Designing a minibinder against large ribosomal subunit protein uL1

Our target is large ribosomal subunit protein uL1, with this sequence: MLDASQTAEVRHHGKQHHRRHQRSLDKAPERAFVESIEFAFTIKDVDLKNPNNRIKEEIRLPSGRGKEIKVAMFASGEAAEKAKAGGIDVFAPEQIEEMGTNKGMGKKVANRYDFFLSEVPHMGLVGRWLGVILGPRGKMPRPFPVLDPAVVATGLRSTVVVKSGDKMTFHATFGTADQSVDDLTANAMEVYKRVMTRLERGPNNIRSLYIKTTMGPSVKVEVTA

We start from this minibinder: MSEEERRRRRAKDYARAFKYYLRMFSDPEEVLRELKELLKQHYSEEEFKVIEKYLNEEFRRSQ

Predicted structure:
Amino acid sequence: MLDASQTAEVRHHGKQHHRRHQRSLDKAPERAFVESIEFAFTIKDVDLKNPNNRIKEEIRLPSGRGKEIKVAMFASGEAAEKAKAGGIDVFAPEQIEEMGTNKGMGKKVANRYDFFLSEVPHMGLVGRWLGVILGPRGKMPRPFPVLDPAVVATGLRSTVVVKSGDKMTFHATFGTADQSVDDLTANAMEVYKRVMTRLERGPNNIRSLYIKTTMGPSVKVEVTA
Amino acid sequence: MSEEERRRRRAKDYARAFKYYLRMFSDPEEVLRELKELLKQHYSEEEFKVIEKYLNEEFRRSQ
């Protein structure tokens, strides 16, 4: 099904494209620009007008995402101290109103972080003051218990979100060109498995599947029932 | 400000947060259920009932 050689081919093209781009542009560190590697799914015979059939999966990649994921938390007291100890940037509840009132500051914070966490008592304030900023960005803090912020953040740093919305074509990131072929293959297999679990007919719901980098060519994956 | 006004404002704040969740997730009923369970654990029954009222109104408005 998935073939390590297909993954290696896409990874090789992504690295080659990255090197040429870096050479012709600014001398920025290579670490600052690394192409993502992703699936491009096209599905068939699924009624996506029914929201229950839409795909939304949070998938923990066994080999990690290959890039730094920034997490912040709205917290006070013990939870704030635990988050800081786990390397999570913390904003006090008092700062929520300030960020909402100063839109420039609030937007900078919203753009800096990939994920937000919050203690439950602060979620209302976040909705009131930051909802207009975080909501459209899809970055509202997740509504679940955060007993150990560091553990939650570690999971998020290894997690990708795959969603179709109401479209028959969607993409799923599973790594970066700097990761080894074995790591990328393990990640790709996990993403594929999880998407297949969400499809009622499994592989028979796939019209086409490609592996691609952001700027490079795509490689077709042969999907067999 | 009175305690009732504080409870009402808090409930409206949670409803506003939930409004944005309606746009973020494909299954808003599941999100609403999970949010209610977390709030029940954090607030008294009396406080929760006020919050729940506003959450239910926001969900109904979105249908």

Every structure and binding effect I describe is computed; none comes from a measurement.

Our first step changes the binder's Phe25 to Gln, and the variant is predicted to bind less strongly than the starting design, our template. The loop phenylalanine only grazes the target's Lys56, yet with glutamine the binder cannot be placed reliably. So faint a contact does not explain the loss.

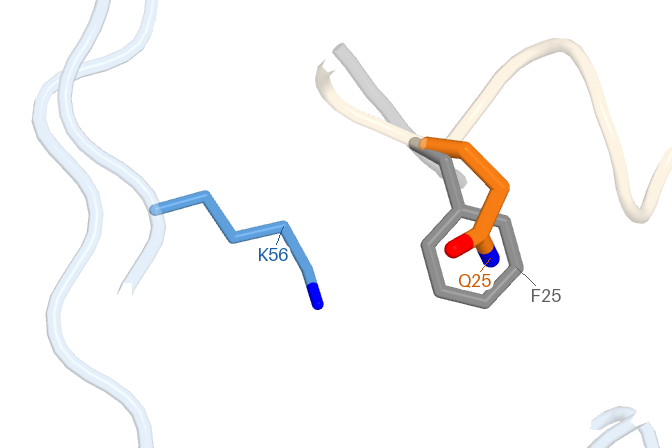
Phe25 to Gln is overlaid on the template's pose near target Lys56, with the old side chain gray, the new one orange and target residues blue. Here and below, any dashes link polar atoms that lie close in one sampled model; the description keeps to bonds found in a majority of the models.

With Tyr21 to Trp, Phe25 to Tyr and Leu39 to Ala, the binder is expected to hold less tightly. Tyr21 had rested against the target's Met123, Met140, Pro141 and Pro143, hydrogen bonding to the Pro141 backbone, while the other two made little contact. No dependable pose emerges, and we cannot single out a culprit.

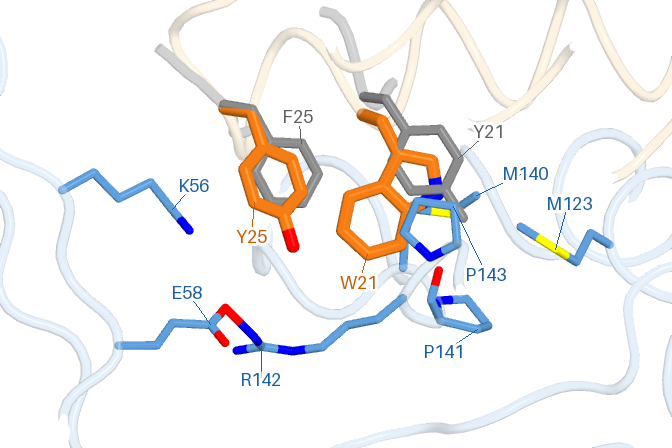
Tyr21 to Trp and Phe25 to Tyr are overlaid on the template's pose near target Lys56, Met123, Met140 and Pro143.

Changing the binder's Arg9 to Trp reduces predicted binding. Arginine lay against the target's Arg128, so we might expect removing a like charge to help. But the variant has no convincing pose, and the cause stays unclear.

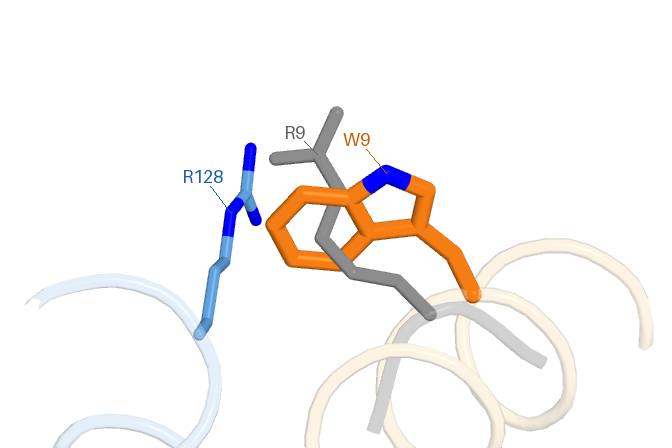
Arg9 to Trp is overlaid on the template's pose beside target Arg128.

Now take Tyr14 to Leu, in the binder's first helix: predicted engagement improves greatly. Tyrosine hydrogen bonded to the backbone of the target's Val120 and Pro121. Leucine gives up those bonds but stays against target Met123, which the binder's Ala17 and Phe18 now reach too. Although a few contacts elsewhere disappear, the smaller side chain may let the helix settle against this hydrophobic patch. This becomes our template.

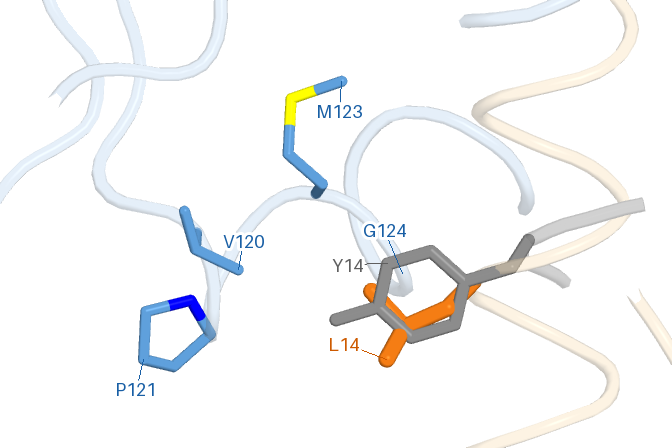
Tyr14 to Leu is shown with target Val120, Pro121, Met123 and Gly124.

We next assess the binder's Phe25 to Ser, and the variant is predicted to bind far less strongly than the template. Serine makes no lasting target contact. The binder's Ser26 loses target Lys56, and its Tyr21 loses target Arg142 while gaining a backbone hydrogen bond to Pro141. The damage may therefore be indirect.

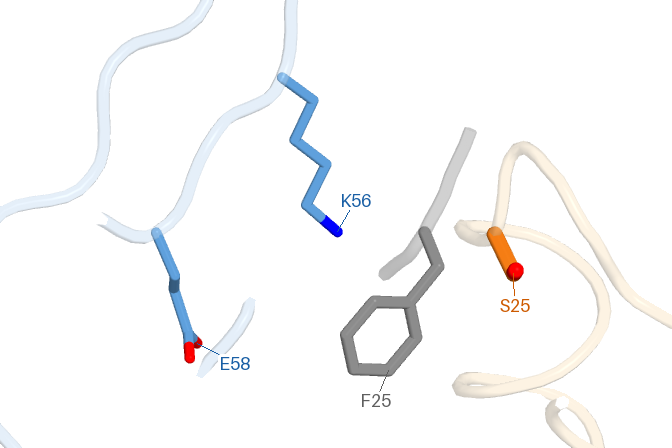
Phe25 to Ser is shown with target Lys56 and Glu58.

With Phe25 to Tyr, the modelled binder holds less tightly. Tyrosine turns a glancing contact with the target's Glu58 into packing and a hydrogen bond. That looks attractive, so the contacts do not account for the result, and we keep the template.

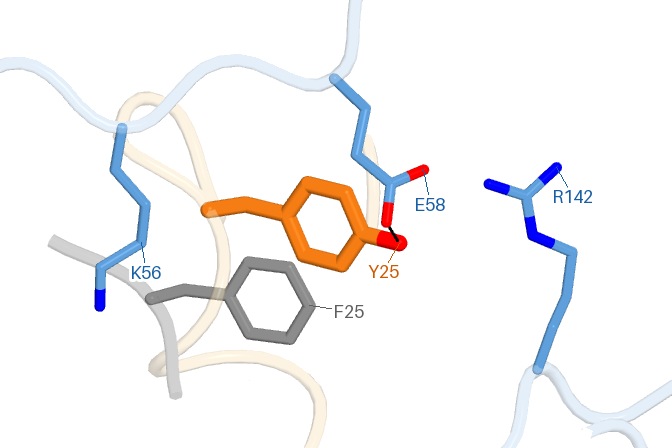
Phe25 to Tyr is shown with target Lys56, Glu58 and Arg142.

In this binder, Arg9 to Gln, Ala17 to Phe and Leu22 to Ala together boost predicted binding. Where Ala17 touched only the target's Met123, phenylalanine also reaches Val126, Gly127, Met140 and Pro141. Gln9 removes a positive charge near target Arg128, and position 22 has no steady contact either way. The ring plausibly fills a hydrophobic space, but no replacement is tested alone, so we cannot assign credit. All three carry forward.

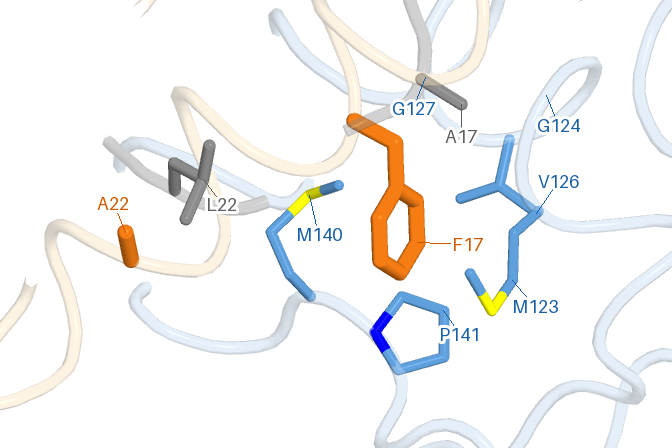
Ala17 to Phe and Leu22 to Ala are shown with target Met123, Val126, Gly127, Met140 and Pro141.

On this template we try Phe25 to Ser, and predicted engagement improves. Both side chains merely brush the target's Lys56. The binder's Phe17 gains target Pro143, while its Phe18, Met24 and Leu35 lose contacts, which offers no clear explanation. We keep the serine. Notice that the same replacement hurt badly before: its effect depends on the surrounding sequence.

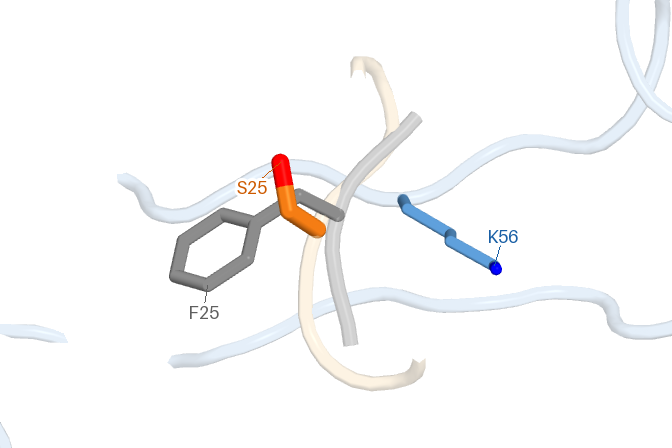
Phe25 to Ser is shown beside target Lys56.

The next step combines Gln9 to Leu, Tyr21 to Trp and Leu39 to Lys, and this binder is predicted to bind far less strongly. It has no reliable pose. Tryptophan might crowd the place Tyr21 held against the target's Met140, Arg142 and Pro143, and lysine might bring charge near its hydrophobic Val120 and Met123. We cannot separate these possibilities.

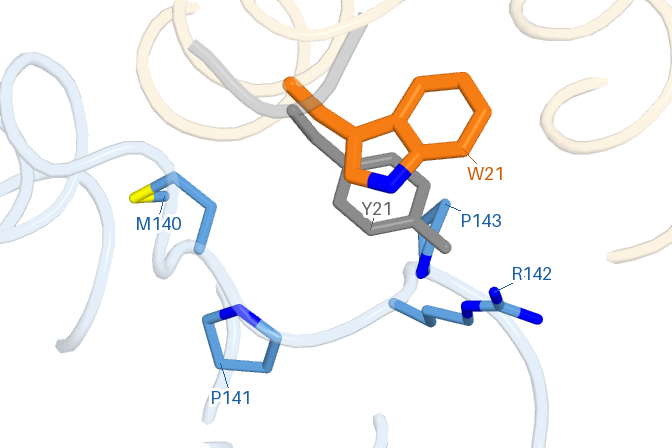
Tyr21 to Trp is shown with target Met140, Pro141, Arg142 and Pro143.

With Leu35 to Arg, in its second helix, the binder is expected to hold far less tightly. Leucine sat against the target's Met123, whereas arginine meets Pro143 instead. A charged group is probably costly to bury on this nonpolar surface, and leucine stays.

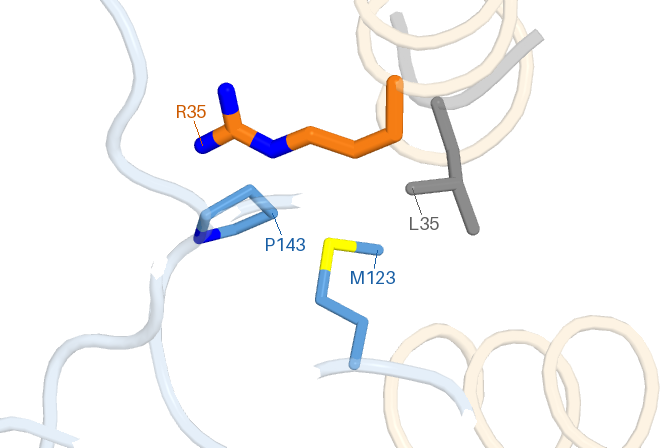
Leu35 to Arg is shown with target Met123 and Pro143.

Changing the binder's Tyr20 to Phe leaves predicted binding about the same. Either ring covers the target's Gly131, Val132, Gly135 and Met140, suggesting that the hydroxyl contributes little. The template keeps tyrosine.

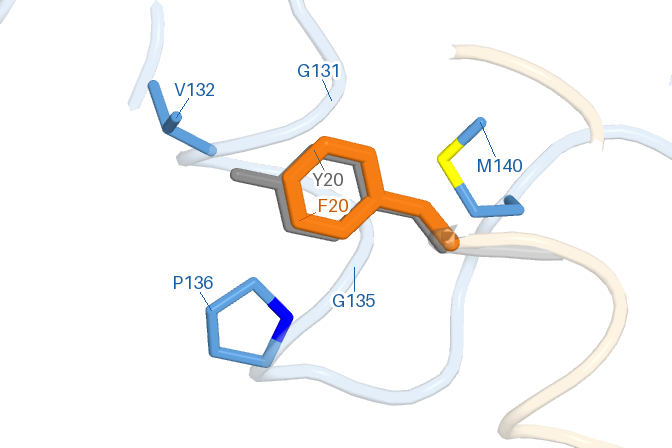
Tyr20 to Phe is shown with target Gly131, Val132, Gly135 and Met140.

For the binder's Arg16 to Leu, computed engagement is comparable to the template's. Both residues lie against the target's Gly127, so a positive charge seems unnecessary here. With nothing gained, arginine remains.

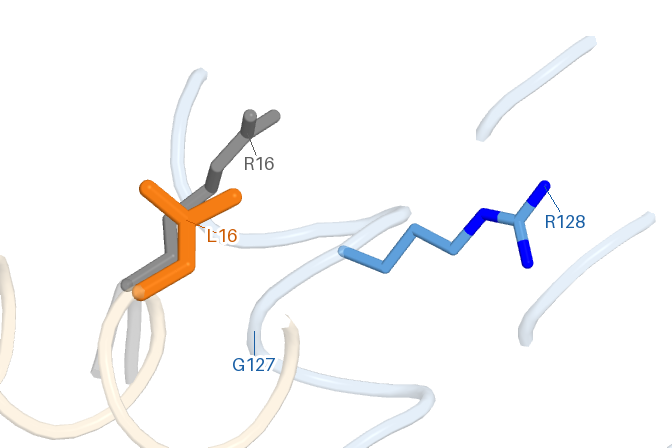
Arg16 to Leu is shown with target Gly127 and Arg128.

Now we assess Leu14 to Gln, Phe17 to Val and Ser26 to Gln together, and the binder is predicted to bind far less strongly. No trustworthy pose is found. Leu14 and Phe17 had shared the target's Met123, and Ser26 had touched its Lys56. Making one hydrophobic residue polar and shrinking the other could undo the central packing, though the loop replacement may contribute.

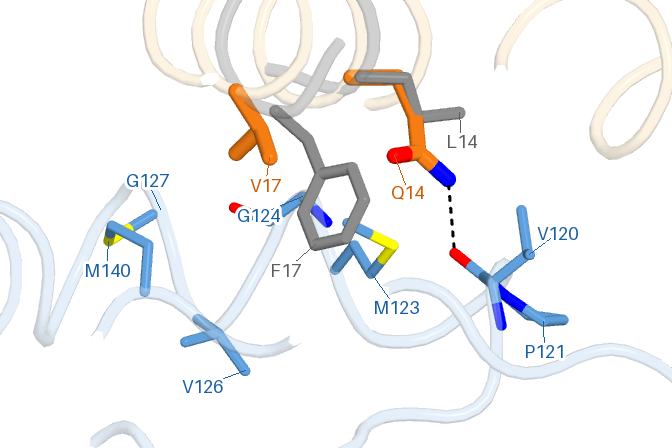
Phe17 to Val and Leu14 to Gln are shown with target Met123, Gly124, Val126 and Met140.

With Arg16 to Val, Leu38 to Phe and Leu39 to Phe, the modelled binder holds far less tightly. Valine keeps target Gly127, Phe38 adds target Phe144, and Phe39 now presses on the target's Val120, Met123 and Pro143. However, the binder's His42 loses target Pro121. Perhaps the rings crowd the second helix, or valine, a poor helix former, unsettles the first. Added contacts need not make a better design.

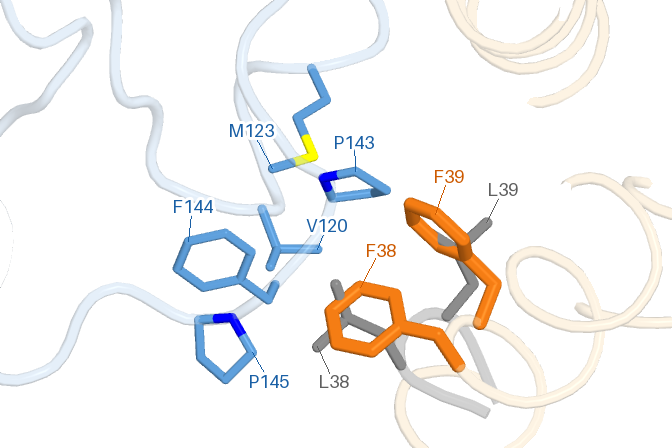
Leu38 to Phe and Leu39 to Phe are shown with target Val120, Met123, Pro143, Phe144 and Pro145.

In this binder, Arg16 to Lys reduces predicted binding. Lysine preserves both the charge and the contact with target Gly127, but target Pro143 now meets the binder's Leu35 instead of its Phe17. Since leucine was tolerated at position 16, this repacking seems a likelier cause than any need for arginine.

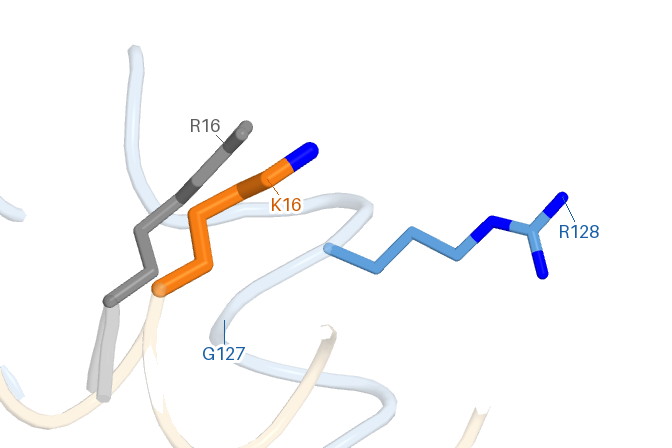
Arg16 to Lys is shown with target Gly127 and Arg128.

Consider the binder's Tyr21 to Met: predicted engagement falls sharply. The ring spanned the target's Met140, Arg142 and Pro143, and methionine retains only Met140. The binder shifts, and its Leu38 loses target Val120. A broad, rigid ring here probably helps set the orientation of the whole binder.

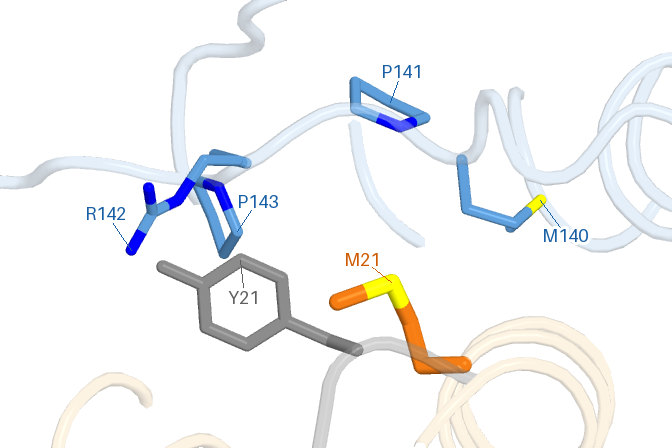
Tyr21 to Met is shown with target Met140, Pro141, Arg142 and Pro143.

Another step combines Tyr20 to Met, Met24 to Ile and His42 to Gln, and this binder is predicted to bind far less strongly. Tyr20 and Met24 had shared the target's Met140, while His42 lay against its Val120 and Pro121. Both helices change at once, and without a credible pose we cannot apportion the loss.

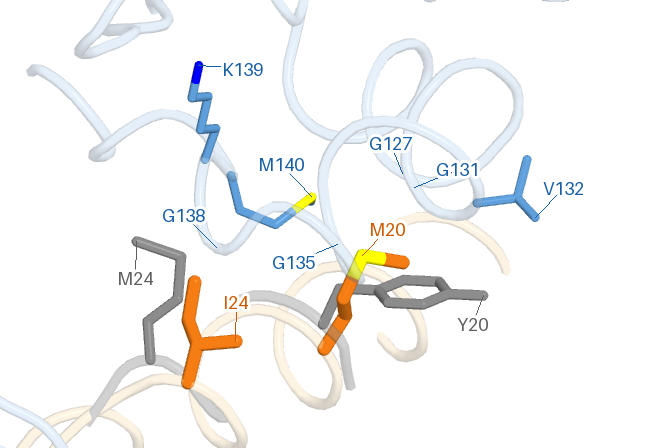
Tyr20 to Met and Met24 to Ile are overlaid on the template's pose near target Gly131, Gly135, Gly138 and Met140.

With Tyr20 to Leu, the binder is expected to hold far less tightly. Leucine keeps the target's Gly131 and Met140 but loses Val132 and Gly135. Glycines leave a helix surface open to a flat ring, and phenylalanine was tolerated here, so shape seems to matter beyond hydrophobicity alone.

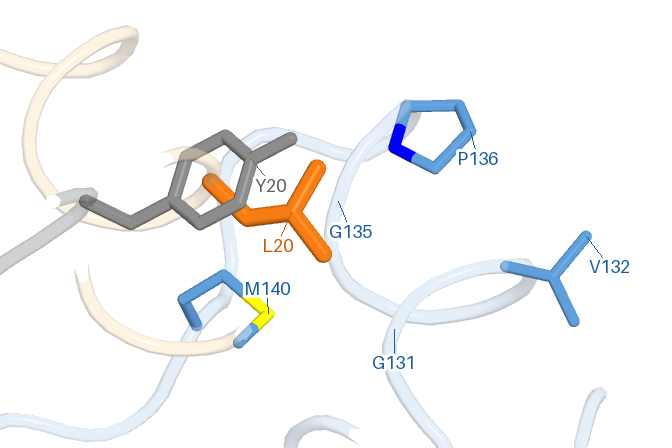
Tyr20 to Leu is shown with target Gly131, Val132, Gly135 and Met140.

Our best design therefore carries Arg9 to Gln, Tyr14 to Leu, Ala17 to Phe, Leu22 to Ala and Phe25 to Ser. Its interface is modelled with confidence, and it is predicted to bind far better than the starting design.

Here is its sequence: MSEEERRRQRAKDLARFFKYYARMSSDPEEVLRELKELLKQHYSEEEFKVIEKYLNEEFRRSQ

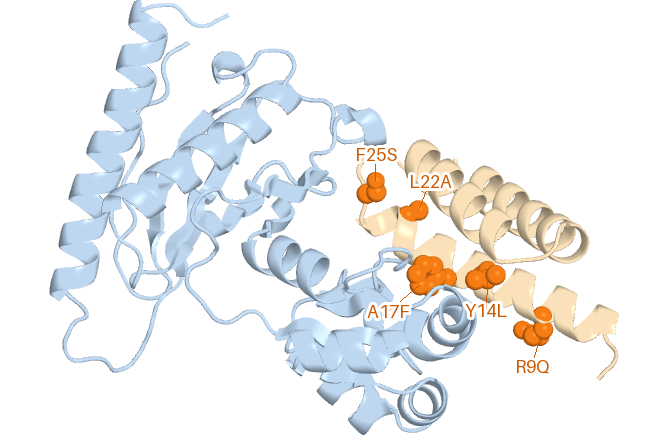
The whole final complex has the target in pale blue and the binder in pale orange, with side chains that differ from the start as orange spheres.

So what does this target want? The predictions favor well-fitted hydrophobic packing around its Met123, Met140 and Pro143. On the binder's first helix, that means leucine at 14, an aromatic ring at 20 over the target's glycines, tyrosine at 21 and probably phenylalanine at 17, with Met24 alongside. On the second helix, they favor leucine at 35, with Leu38 and His42 covering the target's Val120, although those two are never changed alone.

The predictions argue against arginine at binder position 35, lysine at 16 and giving up the rings at 20 or 21. More tentatively, they disfavor extra bulk at 21, 38 and 39. At loop position 25 they favor serine only in the later template, so reassess that choice whenever the surrounding sequence changes.